Researcher: The target is the hydrogenase maturation nickel metallochaperone HypA from a Hadesarchaea archaeon: MHEVKLVKELVEKALNIVKENQAKRVKKIFVKIGANSHLTPENFSHLFKEFSKATILEPAEIVISPAQEEGLILESLEMEI

The starting antibody Fv, numbered sequentially along each chain, is: VH: EVQLQQSGAELVRPGASVKLSCTASGFTLTDSYVHWVKQRPEQGLEWIGRIDPGSGDTRYAPKFQDKATITADTSSNTAYLQLSSLTSEDTAVYYCTRGDGIAIDFLDYWGQGTTLTVSS VL: DIQMTQTTSSLSASLGDRVTISCRASQDVIIKLNWYQQKPDGTVKLLIYYAFDLHSGVPSRFSGSGSGTDYSLTISNLEQEDIATYFCQQIRSYPLTFGGGTKVEIK

Predicted starting complex, target first:
């Protein structure tokens, strides 16, 4: 899976959560990146910015942490309802 | 059913102004964004700009920044495009289109278009 | 600004044909590219978003491909109702910009 598609799919998952909860604002987005991933925090942040542009996620703070699991994981969202 | 109903055809003189309307039904305008697009046969589709109807925040293509004014009236569920100092270059079909309130640049529903003719 | 180019302005094909429409961006749009169909009566519909994903209700004979600056829309089995003009649009940066369109006709 190309890294662009992985980040796009994470953003879409976050947007679906926002929609399902009828959130008014997203404050923080917590993401885990697997230690063995080819996706670096720097590349993730660049791609996330590109796919969050012109969405409710754009002003949100991104918190990236390492994970023992492989891959890219949307951990949680801090939202205002 | 989501619909955008646009105002009827306009015939106007050069130098005048015109205000085109776009009324939403089947959804609340403040749950979305409204974009305006110009179409001429030789120039194709041109994005004019968009508005967040809830806040009034707007964004314009640089080409239209001094030509177009986009507004919204949430009480009537209607967005507007005002074009000023009209010339023959403004003769076109103008579309309003909906941007999702979450992914605002996905233009998923389009109005039927309004034909504007600028003629002396 | 990102310029979008559809070098083929019109094409004719037979019913049942596979039709491919090309779109080129002046800069990398990182799959942030949509496809629209405009029918002869002026009706416009979103077909594909993010280069690959079909919008709700769009027939599976439509598909998108590409990356970087080069993208394509494919109709795998051309039908009468597919007579239309097809536009690509980049959504990576403002101003949002469209290709010049490709008109598909049945011969």
């Amino acid at each position: 899976m190309h890294e662009v598609k992985l980040v796009k799919e994470l953003v879409e998952k976050a947007l679906n959560i926002v929609k399902e909860n009828q959130a008014k604002r997203v404050k923080k987005i917590f993401v885990k990146i697997g230690a063995n991933s080819h996706l670096t925090p720097e590349n993730f942040s660049h791609l996330f910015k590109e796919f969050s542009k012109a969405t409710i996620l754009e002003p949100a703070e991104i918190v990236i942490s390492p994970a023992q699991e492989e891959g890219l994981i949307l951990e949680s969202l801090e939202m205002e309802i | 059913e989501v619909q955008l109903q646009q105002s009827g055809a306009e015939l106007v003189r050069p130098g005048a102004s015109v205000k085109l309307s776009c009324t939403a039904s089947g959804f609340t305008l403040t749950d979305s964004y409204v974009h305006w697009v110009k179409q001429r046969p030789e120039q194709g589709l041109e994005w004019i700009g968009r508005i967040d109807p809830g806040s009034g925040d707007t964004r314009y293509a640089p080409k239209f920044q001094d030509k177009a004014t986009i507004t919204a009236d949430t009480s009537s569920n209607t967005a507007y495009l005002q074009l000023s100092s009209l010339t023959s270059e403004d003769t076109a079909v103008y579309y309003c289109t909906r941007g999702d309130g979450i992914a605002i640049d996905f233009l998923d529903y389009w109005g039927q278009g309004t034909t504007l003719t600028v003629s002396s | 600004d990102i310029q979008m180019t559809q070098t083929t302005s019109s094409l004719s094909a037979s019913l049942g044909d596979r039709v491919t429409i090309s779109c080129r961006a002046s800069q990398d749009v990182i799959i942030k590219l949509n496809w629209y169909q405009q029918k002869p009566d002026g009706t416009v519909k979103l077909l594909i978003y993010y280069a690959f994903d079909l919008h709700s209700g769009v027939p599976s004979r439509f598909s998108g491909s590409g990356s970087g600056t080069d993208y394509s829309l494919t109709i795998s089995n051309l039908e009468q109702e597919d007579i239309a003009t097809y536009f690509c649009q980049q959504i990576r940066s403002y101003p949002l910009t469209f290709g010049g369109g490709t008109k598909v006709e049945i011969k």

Modeller: Every structure and outcome here is a computed prediction, with no experimental confirmation.

Researcher: Is VL D53E, in CDR-L2, a good or bad idea for binding?

Modeller: A bad idea; predicted binding drops. VL D53 forms a salt bridge with target K8 while sitting near the like-charged target E12. Glutamate keeps the charge but reaches farther, and the variant has no reliable pose, so length may matter here. The starting design remains the parent.

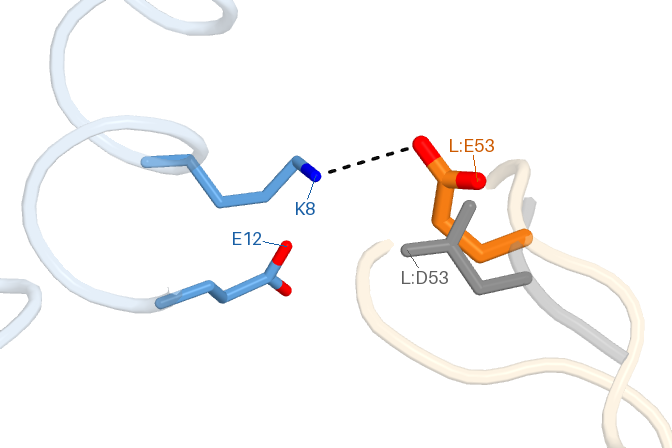
VL D53E beside target K8 and E12, with the old side chain gray, the new one orange and target residues blue. Here and below, any dashes link polar atoms that lie close in one sampled model; the text goes by what most predictions agree on, which may be fewer bonds.

Researcher: How does binding shift, if at all, with VL I31L in CDR-L1?

Modeller: It is predicted to shift upward. Isoleucine rests against target V4, K8 and F51. Leucine gives up target F51, but elsewhere VH I102 picks up target V18 and VL F52 meets target K8. Moving the side chain's branch outward may let the Fv settle better. This variant becomes the parent.

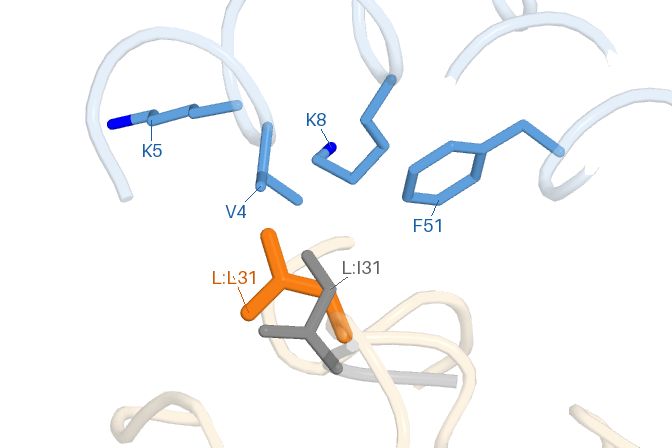
VL I31L with target V4, K5, K8 and F51.

Researcher: Better, worse or a tie for VL F52D, in CDR-L2?

Modeller: Better, as modelled. Phenylalanine lies against target K8, whereas aspartate makes salt bridges with target K5 and K8. VL Y50 also gains a backbone hydrogen bond to target K8. A carboxylate seems to suit this lysine-bearing helix better than a ring does, and the swap is carried forward.

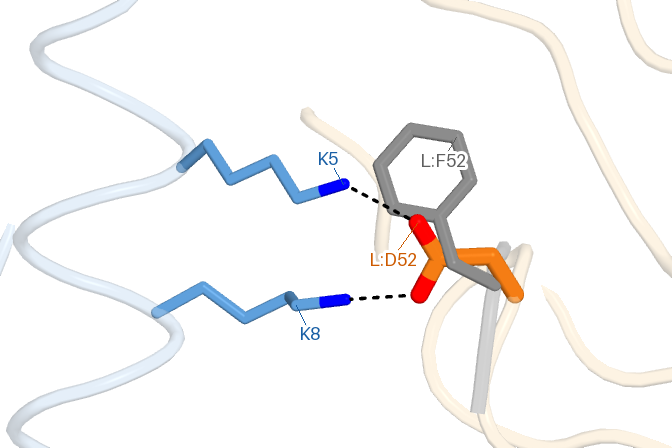
VL F52D with target K5 and K8.

Researcher: Is binding lower or higher after VL L31I, which restores the original residue?

Modeller: Much lower in the prediction. Leucine in this parent contacts target V4, K5 and K8. Isoleucine trades target K5 for F51, and the backbone hydrogen bond between VL Y50 and target K8 disappears. Both residues are hydrophobic and equal in size, which again points to shape. Leucine stays.

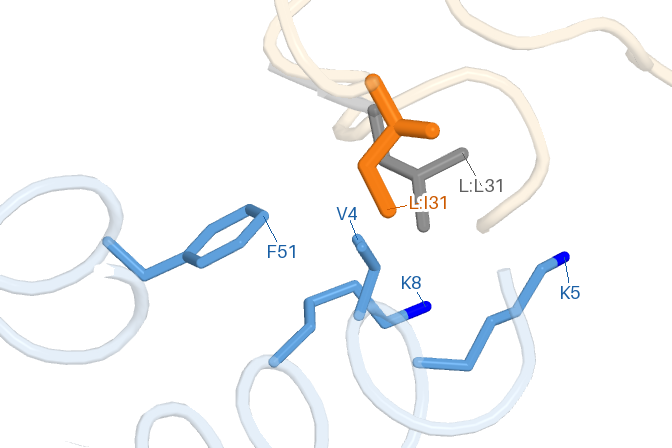
VL L31I with target V4, K5, K8 and F51.

Researcher: Does VH D105G, in CDR-H3, gain or lose affinity against the parent?

Modeller: It loses a great deal of predicted affinity. Aspartate only grazes target A54, and glycine makes no lasting contact, which hardly explains so large a drop. Glycine may leave the loop too flexible. The parent is unchanged.

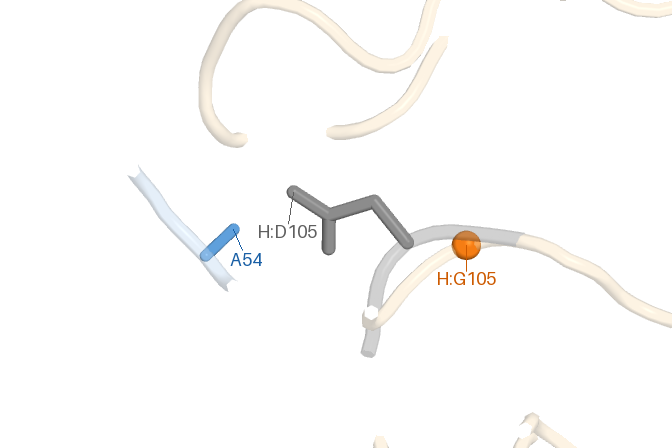
VH D105G with target A54.

Researcher: Do VL L31W and VL D53H together compromise recognition?

Modeller: Yes, modelled recognition suffers badly. The parent's leucine fits against target V4, K5 and K8, and its aspartate pairs with target K8, but the variant cannot be placed with confidence. Tryptophan may be too bulky, and histidine removes the negative charge. Neither swap can be blamed alone, and neither is kept.

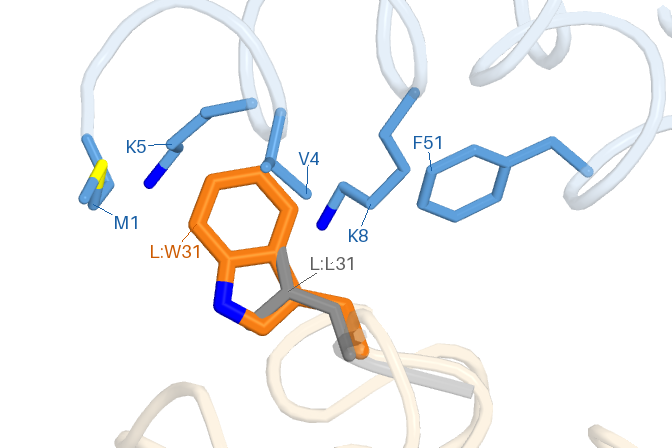
VL L31W laid onto the parent's pose, with target M1, V4, K5, K8 and F51.

Researcher: Good idea or bad idea: VH A103W, in CDR-H3?

Modeller: Neither, really; predicted binding holds about steady. Alanine brushes target A54 and T55, while tryptophan leans on target L15. That extra hydrophobic contact brings no clear benefit, so the parent keeps alanine.

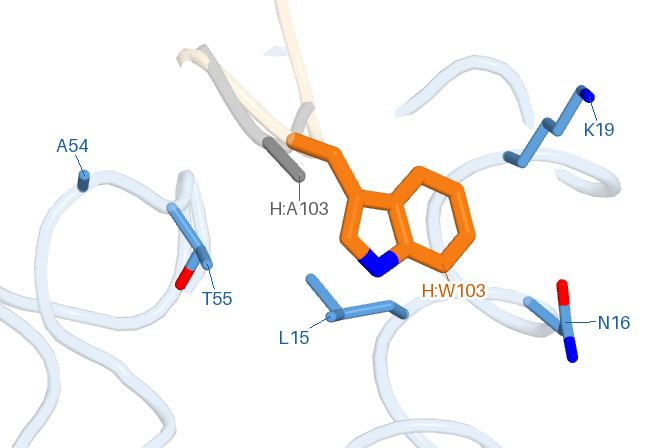
VH A103W with target L15, N16, K19, A54 and T55.

Researcher: Which way, if any, does VH D105S move binding?

Modeller: Downward, by prediction. Serine skims target A54 just as aspartate does. VH I102 gains target I56, VH I104 gains target T55, and VL K32 adds a hydrogen bond to the target F51 backbone while losing its packing against target E50. These mixed changes don't explain the decline; perhaps aspartate helps shape the loop. It stays.

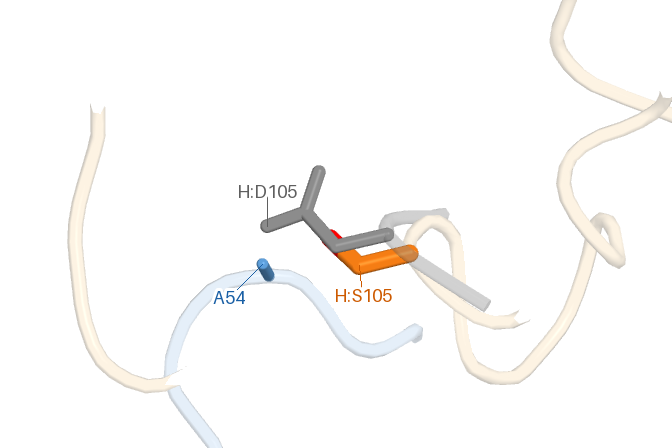
VH D105S with target A54.

Researcher: How would you tag VH I102V with VH I104Y, both in CDR-H3: better, worse or tie?

Modeller: Far better, as computed. Valine retains target L15, V18 and K19 and adds packing against target I56. Tyrosine extends the contact from target A54 across T55 and I56. The main-chain hydrogen bonds persist, from VH V102 to target I56 and VH Y104 to target A54. VH Y33 also meets target A54, and VH D100 forms a salt bridge with target K19. A smaller aliphatic group and a broad ring may seat the loop more snugly, though their contributions can't be separated. Both enter the parent.

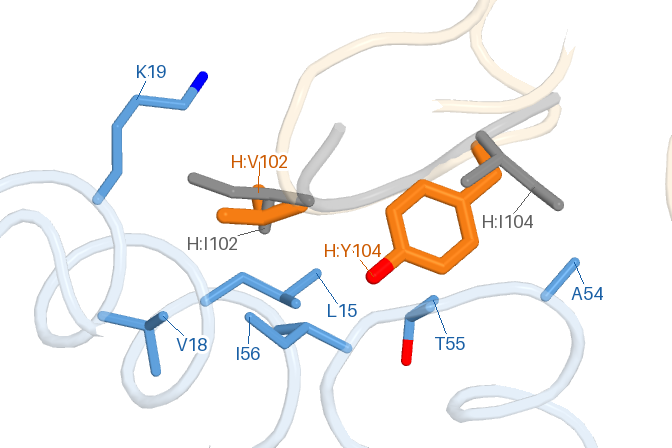
VH I102V and VH I104Y with target L15, V18, K19, A54, T55 and I56.

Researcher: Is binding lower or higher with the framework swap VL Y49W?

Modeller: Predicted binding is much lower. Tyrosine has only a glancing contact with target E12, and tryptophan holds none consistently. The pose moves, and VH Y33 loses target A54. The larger ring may disturb how the Fv sits, so tyrosine remains.

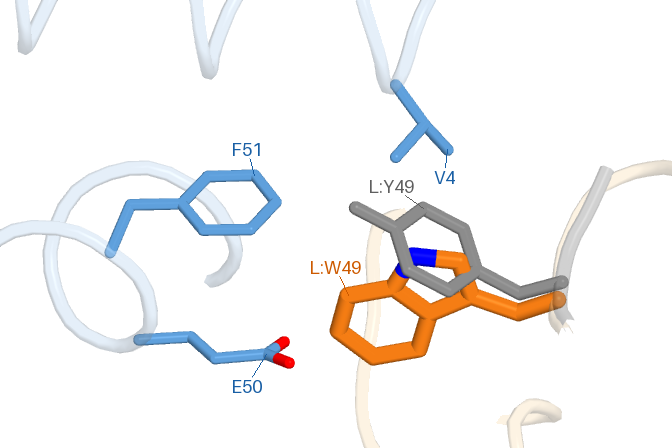
VL Y49W, with the parent laid onto the variant's pose, near target V4, E50 and F51.

Researcher: Does pairing VH A103R with VH D105T gain or lose affinity?

Modeller: It loses modelled affinity. Where alanine made only light contacts, arginine lies against target L15 and hydrogen-bonds to target N16, but approaches the positive target K19. Threonine, like aspartate, grazes target A54. VH Y104 gains a hydrogen bond to the target I56 backbone, yet VH Y33 loses target A54 and VL Y50 loses its hydrogen bonds to target K8 and F51. Either swap could be responsible, and both are dropped.

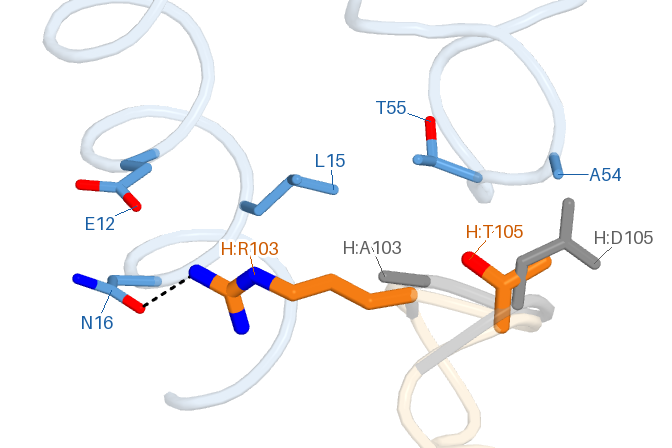
VH A103R and VH D105T with target E12, L15, N16, A54 and T55.

Researcher: Does VH Y104D compromise recognition?

Modeller: Yes, severely, according to the prediction. Tyrosine covers target A54, T55 and I56, whereas aspartate yields no dependable pose. A short, charged side chain is probably a poor cover for this largely nonpolar stretch. The parent keeps tyrosine.

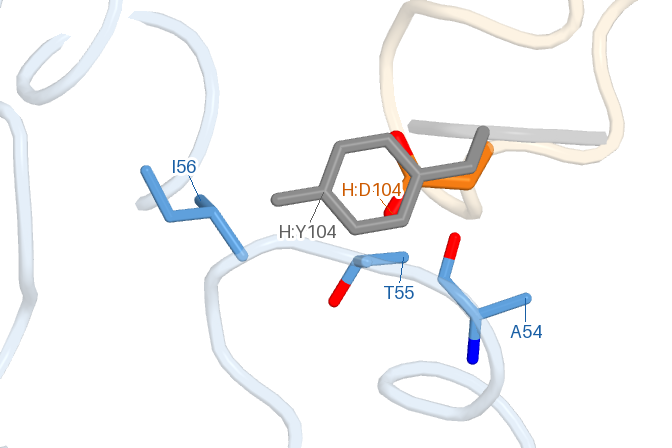
VH Y104D laid onto the parent's pose, with target A54, T55 and I56.

Researcher: Is VL I30V, in CDR-L1, a good or bad idea?

Modeller: A bad one; expected binding falls sharply. Isoleucine presses against target E50 and F51, while valine only brushes target V4 and L47. VH Y33 also loses target A54. Isoleucine's extra carbon may supply the reach needed here, and it is retained.

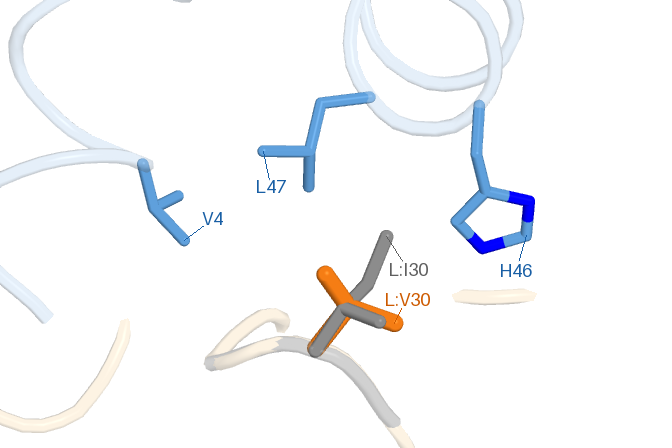
VL I30V, with the parent laid onto the variant's pose, near target V4, H46 and L47.

Researcher: Does binding shift with VL D53Q?

Modeller: It shifts far downward in the prediction. Glutamine lacks the charge behind aspartate's salt bridge to target K8, and no trustworthy pose emerges, although it should ease repulsion from target E12. Together with the glutamate variant, this suggests that both charge and short length matter. Aspartate stays.

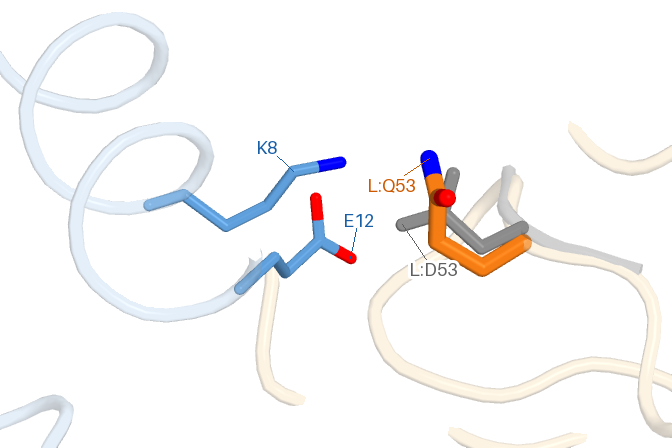
VL D53Q laid onto the parent's pose, with target K8 and E12.

Researcher: Better, worse or tie for VH S32Y, in CDR-H1, with VH A103R?

Modeller: Roughly a predicted tie. Neither serine nor tyrosine engages the target steadily. Arginine replaces alanine's faint contacts with a salt bridge to target E12, a hydrogen bond to target N16 and packing against target L15, though it sits near target K19. VH D105 settles against target A54, but VH Y33 loses that residue, VL K32 loses packing with target E50, and VL Y50 loses its hydrogen bond to target F51. Gains and losses may cancel, and the parent stands.

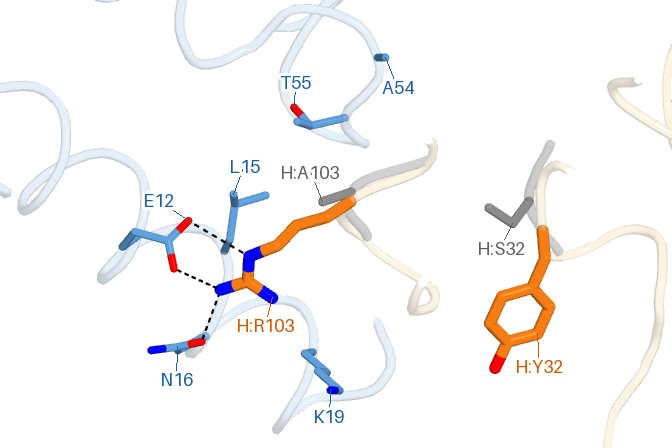
VH A103R and VH S32Y with target E12, L15, N16, K19, A54 and T55.

Researcher: Which design is best overall?

Modeller: The one carrying VL I31L, VL F52D, VH I102V and VH I104Y. It has a confidently modelled interface and is predicted to bind far better than the start: VH: EVQLQQSGAELVRPGASVKLSCTASGFTLTDSYVHWVKQRPEQGLEWIGRIDPGSGDTRYAPKFQDKATITADTSSNTAYLQLSSLTSEDTAVYYCTRGDGVAYDFLDYWGQGTTLTVSS VL: DIQMTQTTSSLSASLGDRVTISCRASQDVILKLNWYQQKPDGTVKLLIYYADDLHSGVPSRFSGSGSGTDYSLTISNLEQEDIATYFCQQIRSYPLTFGGGTKVEIK

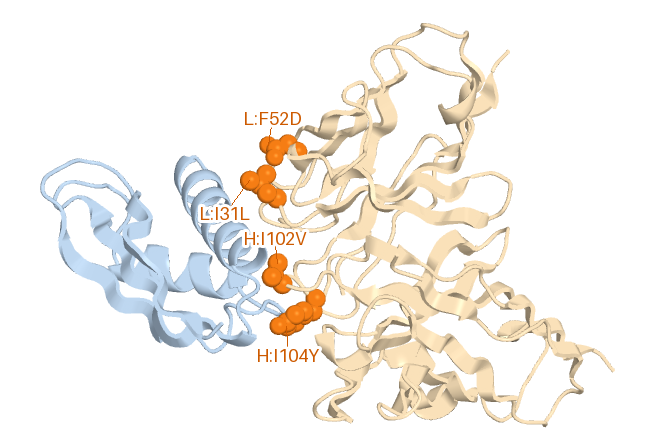
The whole final complex, with the target pale blue, the binder pale orange and side chains that differ from the start as orange spheres.

Researcher: What does this target want from a binder?

Modeller: The predictions favor aspartates at VL 52 and 53 facing the target's K5 and K8 patch, leucine at VL 31 beside target V4, and isoleucine at VL 30 against target E50 and F51. Around them, VL Y50 spans target K8, E12 and F51, while VL K32 and R92 engage target E50.

In CDR-H3, they favor a compact valine at VH 102, against target L15, V18, K19 and I56, together with an aromatic tyrosine at VH 104 over target A54 to I56. Both hydrogen-bond to the target's backbone, and VH D100 pairs with target K19.

They argue against lengthening or neutralizing VL D53, shortening VL I30, enlarging VL Y49 or putting aspartate at VH 104. VH D105 is best kept despite its slight contact, and larger side chains at VH 103 add contacts without a predicted gain in binding.